# Design review: a nanobody against sigma-70 region 4

Target, sigma-70 region 4 from Lachnospiraceae: MEAFVEKGNLFLLYSGLLKEKQRQIYEYHILEDMSFTEIGLEMGITRQAAQAVFRKADEKLKFIEENLHLAEKWLSIRRCAEEIQNKARDAEIKALAGEIIHGI

Starting nanobody: EVQLVESGGGLVQAGGSLRLFCAASGFTVRDASVAWLRQAPGKRREWVALIAWLGLTKYAKSVKDRFTISRDNAKNTVSLQMNSLKPEDTAIYFCAKLDTYGEGLRRSWGQGTQVTVSS

Predicted starting complex, target first:
Amino acid sequence: MEAFVEKGNLFLLYSGLLKEKQRQIYEYHILEDMSFTEIGLEMGITRQAAQAVFRKADEKLKFIEENLHLAEKWLSIRRCAEEIQNKARDAEIKALAGEIIHGI
Amino acid sequence: EVQLVESGGGLVQAGGSLRLFCAASGFTVRDASVAWLRQAPGKRREWVALIAWLGLTKYAKSVKDRFTISRDNAKNTVSLQMNSLKPEDTAIYFCAKLDTYGEGLRRSWGQGTQVTVSS
């Protein structure tokens, strides 16, 4: 129940690894707040089929994070960079830490 | 309690620019995923931009390279800079906080701000 399982982050990190239909249904549900009934009408499939595709996409995103840990690692790096920025006295070092914190 | 308030909408000529703001309370924008969505009359709501808590951003193809999502952690706001506006960008724009609790899914919405792009 950590930030690592937050669906928006996993989607942004890994959506390119989903099949096109999976990605579209995931976007509809997560970003556009469509019910599976609405998704089914839009795509010409049943509500149950839309939900099944969403569940498989969601499981795939979780599986990828459980094996790659990119969200977890990025959070750890952000925390370290924040501590460096707080402790450093050198303005150039503080600026470098700031670049890391801002997600480049 | 989570609240989101959009502002900055208005009437603008095609080719012009607007900046929208989403003021957040009840959560910290630094630690959240926030999206901008829009809904034109008679059309389905569509997402336009996402900023995740890691700071990564993603844009819909229709707005890529014209819109920029950003956040101001000190003011606890998320903004959407919209450049090179087209009449098809006319819509009510909403910001939304994306919430998950492992297996749970919740969304919190603002009331929206109208953007009208005249030709």

Every structure and binding verdict here came from computation, not experiment. Numbering is sequential along each chain and follows no antibody scheme.

The site was mostly helical. On one side, the binder's CDR2 residues Trp53, Leu54 and Leu56 covered target Asn9 and a hydrophobic patch that included Leu12, Leu13, Trp74 and Leu75. On the other, CDR3 reached target Lys7, His29, Ile30 and Asp33. CDR1 made polar contacts with target Glu6, Arg78 and Glu82, while framework Arg44 and Trp47 lay against target Leu31, Glu32 and Met34.

## The CDR2 and CDR3 contact patches

In trial 1, the predicted effect of W53S/R107H on binding was positive. Binder Trp53 had spread across target Ala3, Phe4, Glu6, Asn9 and Leu75. Serine gave up that packing, kept the backbone hydrogen bonds and added a side-chain bond to Asn9. In CDR3, His107 still touched target Asp33, without arginine's salt bridge. Neither swap could be credited alone, and both entered the working design.

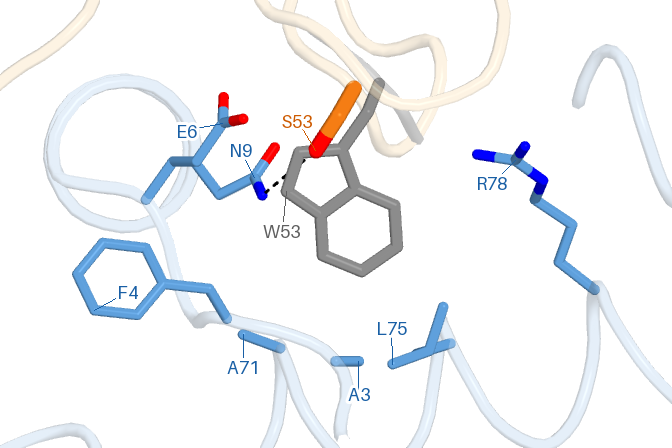
W53S, with the old side chain gray, the new one orange, and target residues including Phe4, Asn9 and Leu75 blue. Each close-up shows one of several predicted models, with close polar atoms joined by dashes; the text goes by what most predictions agree on, which may be fewer bonds.

Trial 2 set L54H/K58W/L98I against the working design: predicted binding was far weaker. Binder Leu54 had nestled against target Ala71, Trp74 and Leu75, Lys58 had lain along target Phe11 and Leu12, and CDR3 Leu98 had been marginal. The variant could not be placed reliably, so a polar histidine in the hydrophobic patch was only a plausible cause.

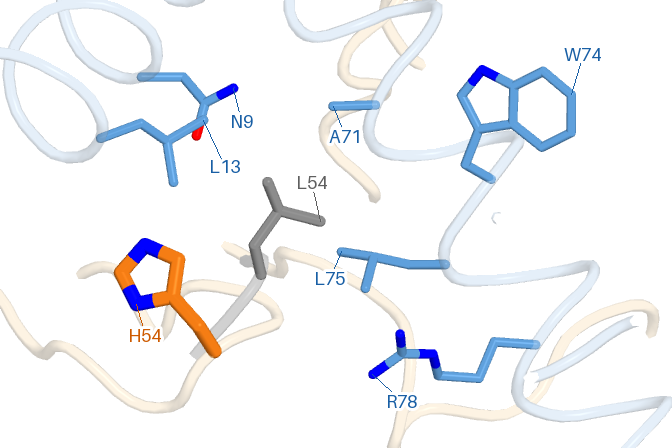
L54H beside target Asn9, Ala71, Trp74 and Leu75.

Trial 3 assessed G104T/L105I, and the computed verdict was neutral. CDR3 position 104 made no lasting contact as either residue. Binder Ile105 kept leucine's contacts with target His29 and Ile30 and exchanged Asp33 for Lys7. Binder Thr100 gained hydrogen bonds as Glu103 lost others, perhaps an even trade. The swaps were not kept.

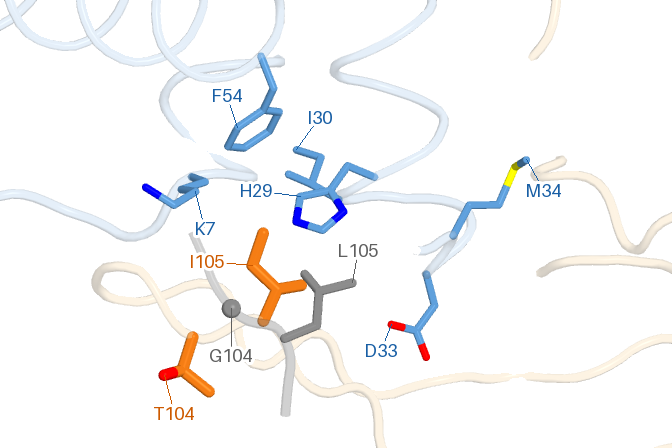
G104T/L105I near target Lys7, His29, Ile30 and Asp33.

In trial 4, predicted binding with A32T/S53I worsened. CDR1 position 32 only grazed target Glu6 before and after. Binder Ile53 retained the backbone bonds to target Asn9 and Arg78 but had no hydroxyl to offer the asparagine, and neighboring Leu54 lost its own bond to Asn9. That thinner polar network may have been the cost.

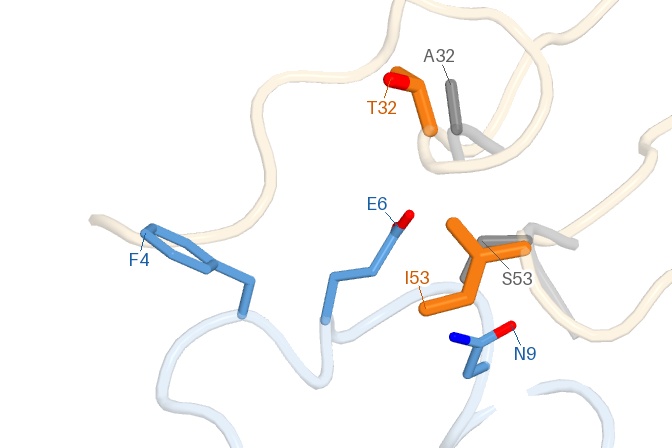
A32T/S53I beside target Phe4, Glu6 and Asn9.

What S33R/H107K produced in trial 5 was much weaker predicted binding. CDR1 Arg33 replaced serine's hydrogen bonds to target Glu6 with a salt bridge. Binder Lys107 paired with target Asp33 but dropped the bond to the Ile30 backbone. Framework Arg44 also let go of target Met34 and Glu42, suggesting that the new charge pairs came at the expense of the wider fit.

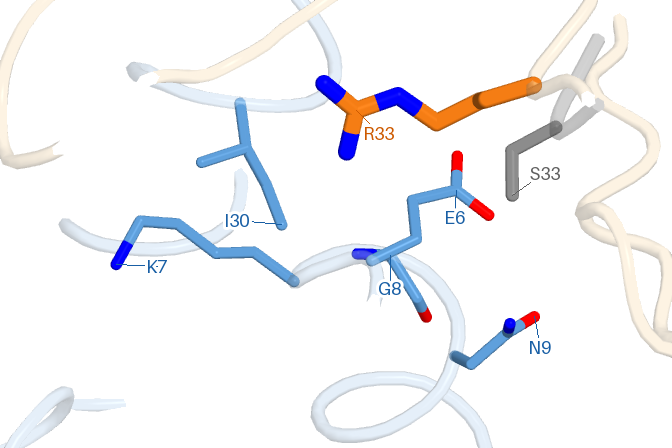
S33R near target Glu6, Lys7, Gly8 and Asn9.

Trial 6, the T100S/L105V/H107F variant, came out as an improved binder in the prediction. Within CDR3, Ser100 lost threonine's contact with target Lys7, while Val105 reached that lysine and made a backbone bond to target His29. Binder Phe107 traded a hydrogen bond to target Ile30 for packing against it, a natural role for a nonpolar ring. All three swaps were carried forward, their separate contributions unknown.

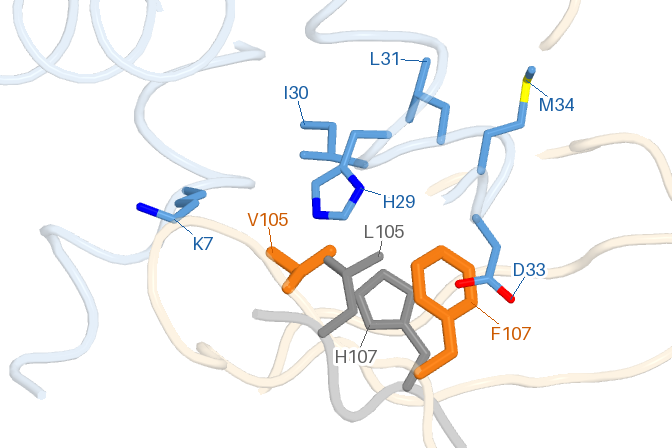
L105V/H107F beside target Lys7, His29, Ile30 and Asp33.

## Around target Glu6, Asn9 and Ile30

In trial 7, the modelled effect of A52S/F107Y was strongly negative. Each swap added a hydroxyl. Binder Ala52 had fitted against target Gly8, Asn9 and Leu12, whereas serine only hydrogen-bonded to Asn9. Binder Tyr107 bonded to the backbone of target Ile30 and Leu31 but stopped packing against Ile30. Since polar groups must shed water to bind, the new bonds may not have repaid the lost packing.

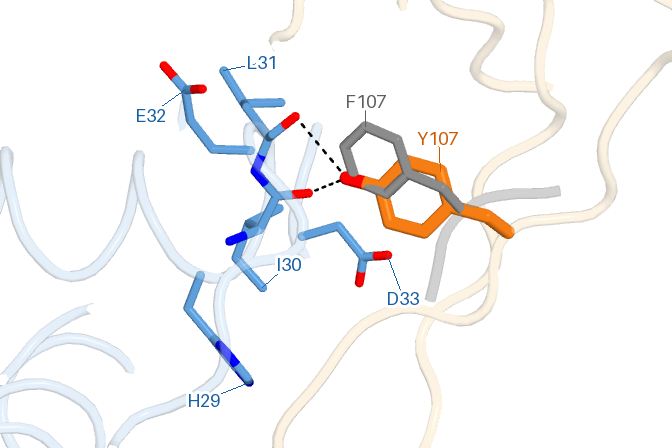
F107Y near target Ile30, Leu31 and Asp33.

Trial 8 compared A32L/S33L/L56I with the working design: far weaker, by prediction. In CDR1, Ala32 had hardly reached target Glu6, while Ser33 had hydrogen-bonded to it. CDR2 Leu56 had rested on target Leu12, Leu13 and Trp74. No dependable model of the new complex emerged, so added bulk, the missing hydroxyl and altered branching could not be told apart.

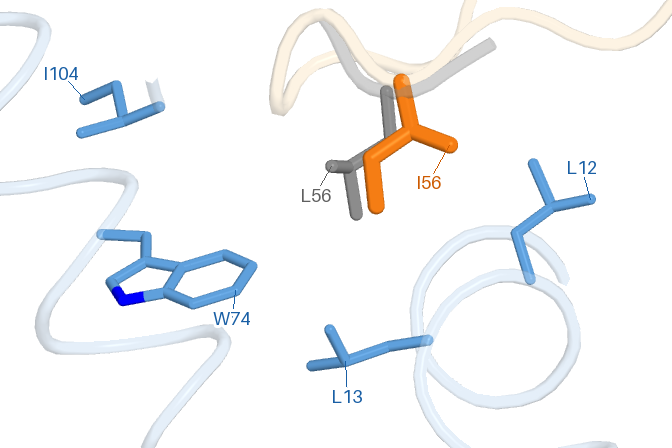
L56I beside target Leu12, Leu13 and Trp74.

Trial 9 tested K58W/F107N, and the computed verdict was a loss. Despite its size, binder Trp58 touched target Leu12 without keeping Phe11. Binder Asn107 bonded to the backbone of target Ile30 instead of packing against it, and binder Val105 lost its contacts too. New hydrogen bonds from binder Ser100 apparently did not compensate.

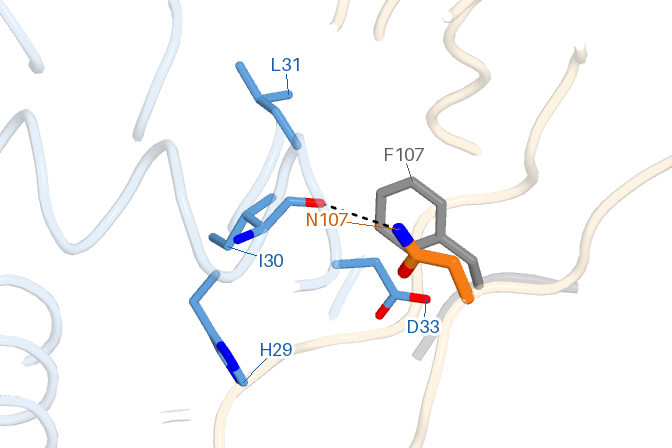
F107N near target His29, Ile30, Leu31 and Asp33.

In trial 10, modelled binding with A52S/S53L worsened. CDR2 Leu53 recovered much of the original tryptophan's packing, on target Ala3, Phe4, Asn9 and Leu75, but surrendered serine's hydrogen bonds to target Ala3, Glu6, Asn9 and Arg78. Binder Ser52 again lost target Gly8 and Leu12. As in trial 4, nonpolar bulk at position 53 seemed a poor substitute for those bonds.

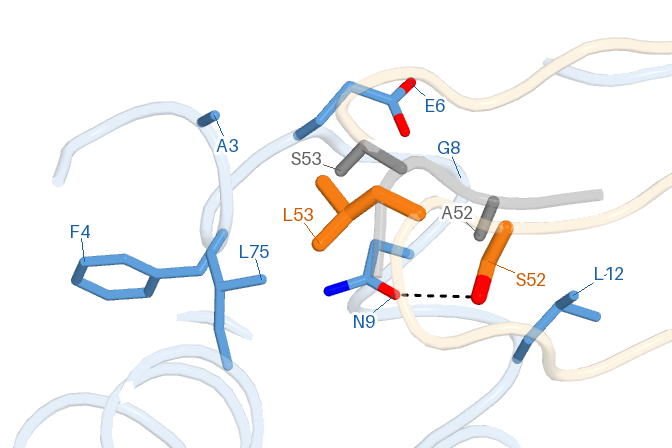
A52S/S53L beside target Ala3, Phe4, Asn9 and Leu12.

What S33N/F107H gave in trial 11 was weaker predicted binding. Binder Asn33 bonded to the backbone of target Val5 instead of Glu6, and binder His107 replaced packing on target Ile30 with bonds to the target's backbone. The nanobody also shifted on the site and its Glu103 lost a salt bridge to target Arg55, so the cause may have been spread across the interface.

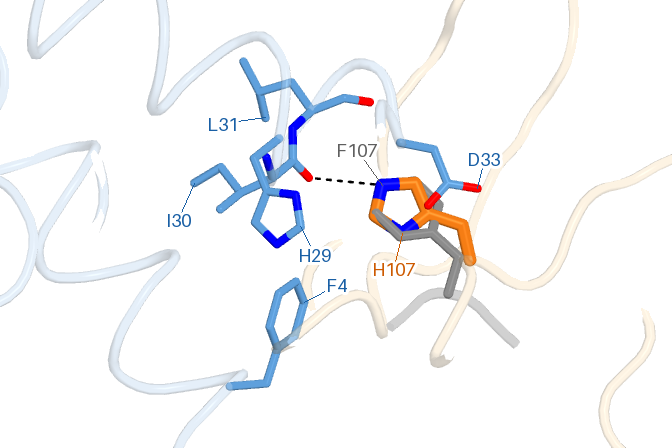
F107H near target His29, Ile30, Leu31 and Asp33.

## The middle of CDR3 and the flanking contacts

Trial 12, the S100T/E103R variant, was predicted to be an impaired binder. Binder Thr100 added hydrogen bonds along target Glu6, Lys7 and Gly8, where serine had held nothing consistently. Binder Glu103, however, had engaged target Gln51 and Arg55, and arginine merely brushed target Lys7. Reversing the charge opposite Arg55 was the likelier liability.

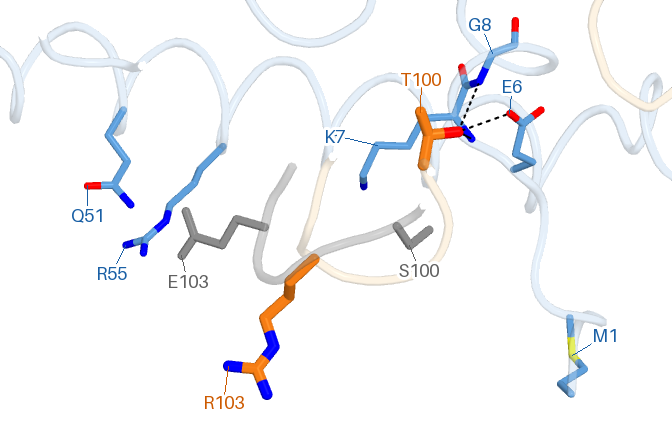
S100T/E103R with target Glu6, Lys7, Gln51 and Arg55.

In trial 13, the computed effect of S100M/V105L was strongly negative. Binder Met100 settled against target Lys7 and Gly8, while binder Leu105 touched target His29 and Ile30 but lost Lys7 and valine's backbone bond. Binder Glu103 parted from target Gln51 and Arg55, so the larger side chains may have displaced the loop.

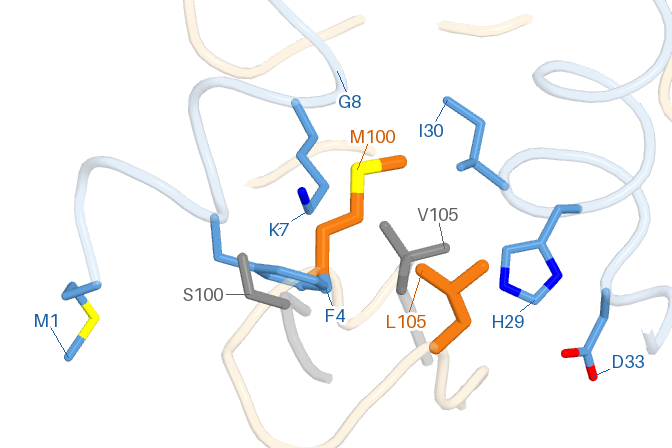
S100M/V105L near target Lys7, Gly8, His29 and Ile30.

Trial 14 set K58S/S100L against the working design: much weaker in the model. CDR2 Ser58 kept target Leu12 but not Phe11. Binder Leu100 gained contacts with target Glu6 and Lys7, yet CDR3 again lost its bonds to target Gln51 and His29. The resemblance to trial 13 pointed toward bulk at position 100, although neither trial isolated it.

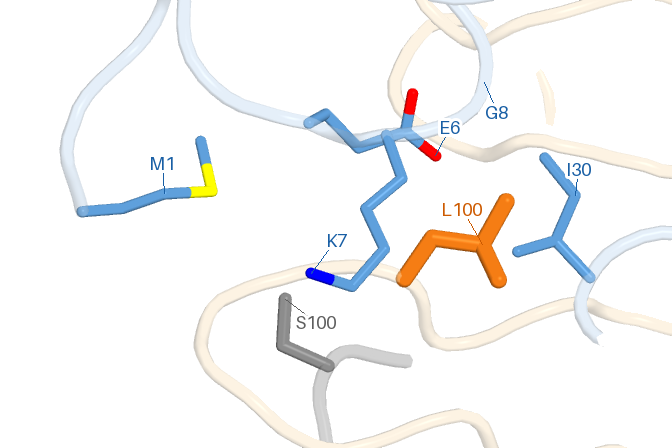
S100L beside target Glu6, Lys7 and Gly8.

Trial 15 assessed R30S/K58G, and the predicted verdict was a gain. CDR1 Arg30 had by then only skimmed target Arg78 and Glu82, and serine made no stable contact. Binder Gly58 gave up target Phe11 and nearly all contact with Leu12. These local losses did not explain the result. The benefit may have come through the framework, where Arg44 gained a salt bridge to target Glu32 and Trp47 closed onto target Glu27 and Glu32. Both swaps joined the working design.

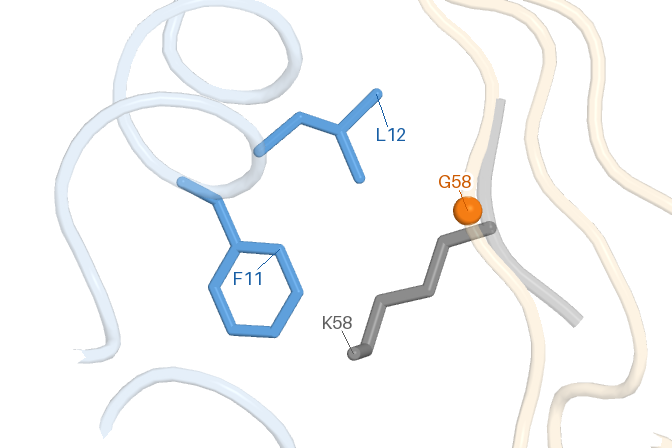
K58G beside target Phe11 and Leu12.

In trial 16, predicted binding with S100T/F107R worsened. Both swaps restored starting residues. Binder Thr100 kept the bond that serine now made to the backbone of target Lys7. Binder Arg107 regained its hydrogen bonds and its salt bridge with target Asp33, but lacked phenylalanine's packing on target Ile30 and Leu31. Binder Gly102 and Glu103 also lost backbone bonds. Nonpolar contact again appeared to suit this spot better.

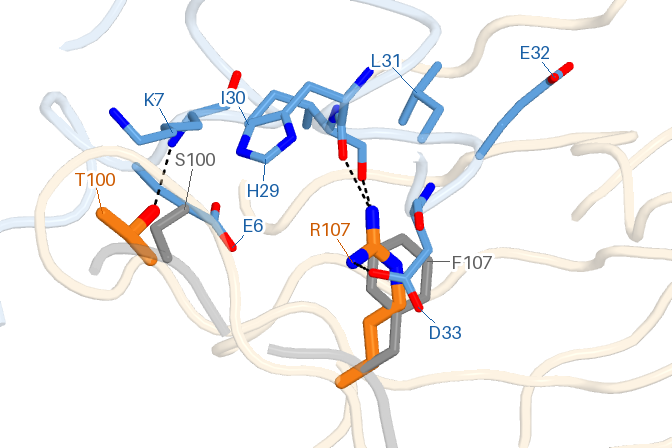
S100T/F107R near target Lys7, Ile30, Leu31 and Asp33.

## The whole interface

The best design came from trial 15 and was predicted to bind far better than the start, with a confidently modelled interface. Its net swaps were R30S/W53S/K58G/T100S/L105V/R107F.

Final nanobody: EVQLVESGGGLVQAGGSLRLFCAASGFTVSDASVAWLRQAPGKRREWVALIASLGLTGYAKSVKDRFTISRDNAKNTVSLQMNSLKPEDTAIYFCAKLDSYGEGVRFSWGQGTQVTVSS

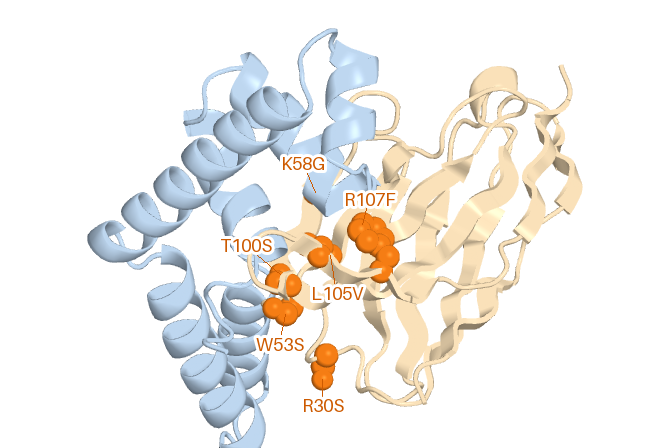
The final complex, with the target pale blue, the binder pale orange and the side chains that differ from the start as orange spheres.

Because every trial combined swaps, preferences at single positions remained inferences. Around target Glu6 and Asn9, the predictions favored small binder residues: serine at 33 and 53 for hydrogen bonding, and alanine at 52 for close packing. Binder Leu54 and Leu56 covered the hydrophobic patch around target Trp74. Positions 30 and 58 did not need their long, basic side chains, while framework Arg44 and Trp47 held the surface around target Glu32.

In CDR3, the predictions favored a small residue at 100, glutamate at 103 facing target Gln51 and Arg55, a compact aliphatic residue at 105, and phenylalanine at 107 over target Ile30 and Leu31. They disfavored designs that enlarged binder positions 33, 53 or 100, reversed the charge at 103, or put more polar groups in place of Ala52, Leu54 or Phe107. An added hydrogen bond or salt bridge was not enough to raise predicted affinity when it came at the expense of these contacts.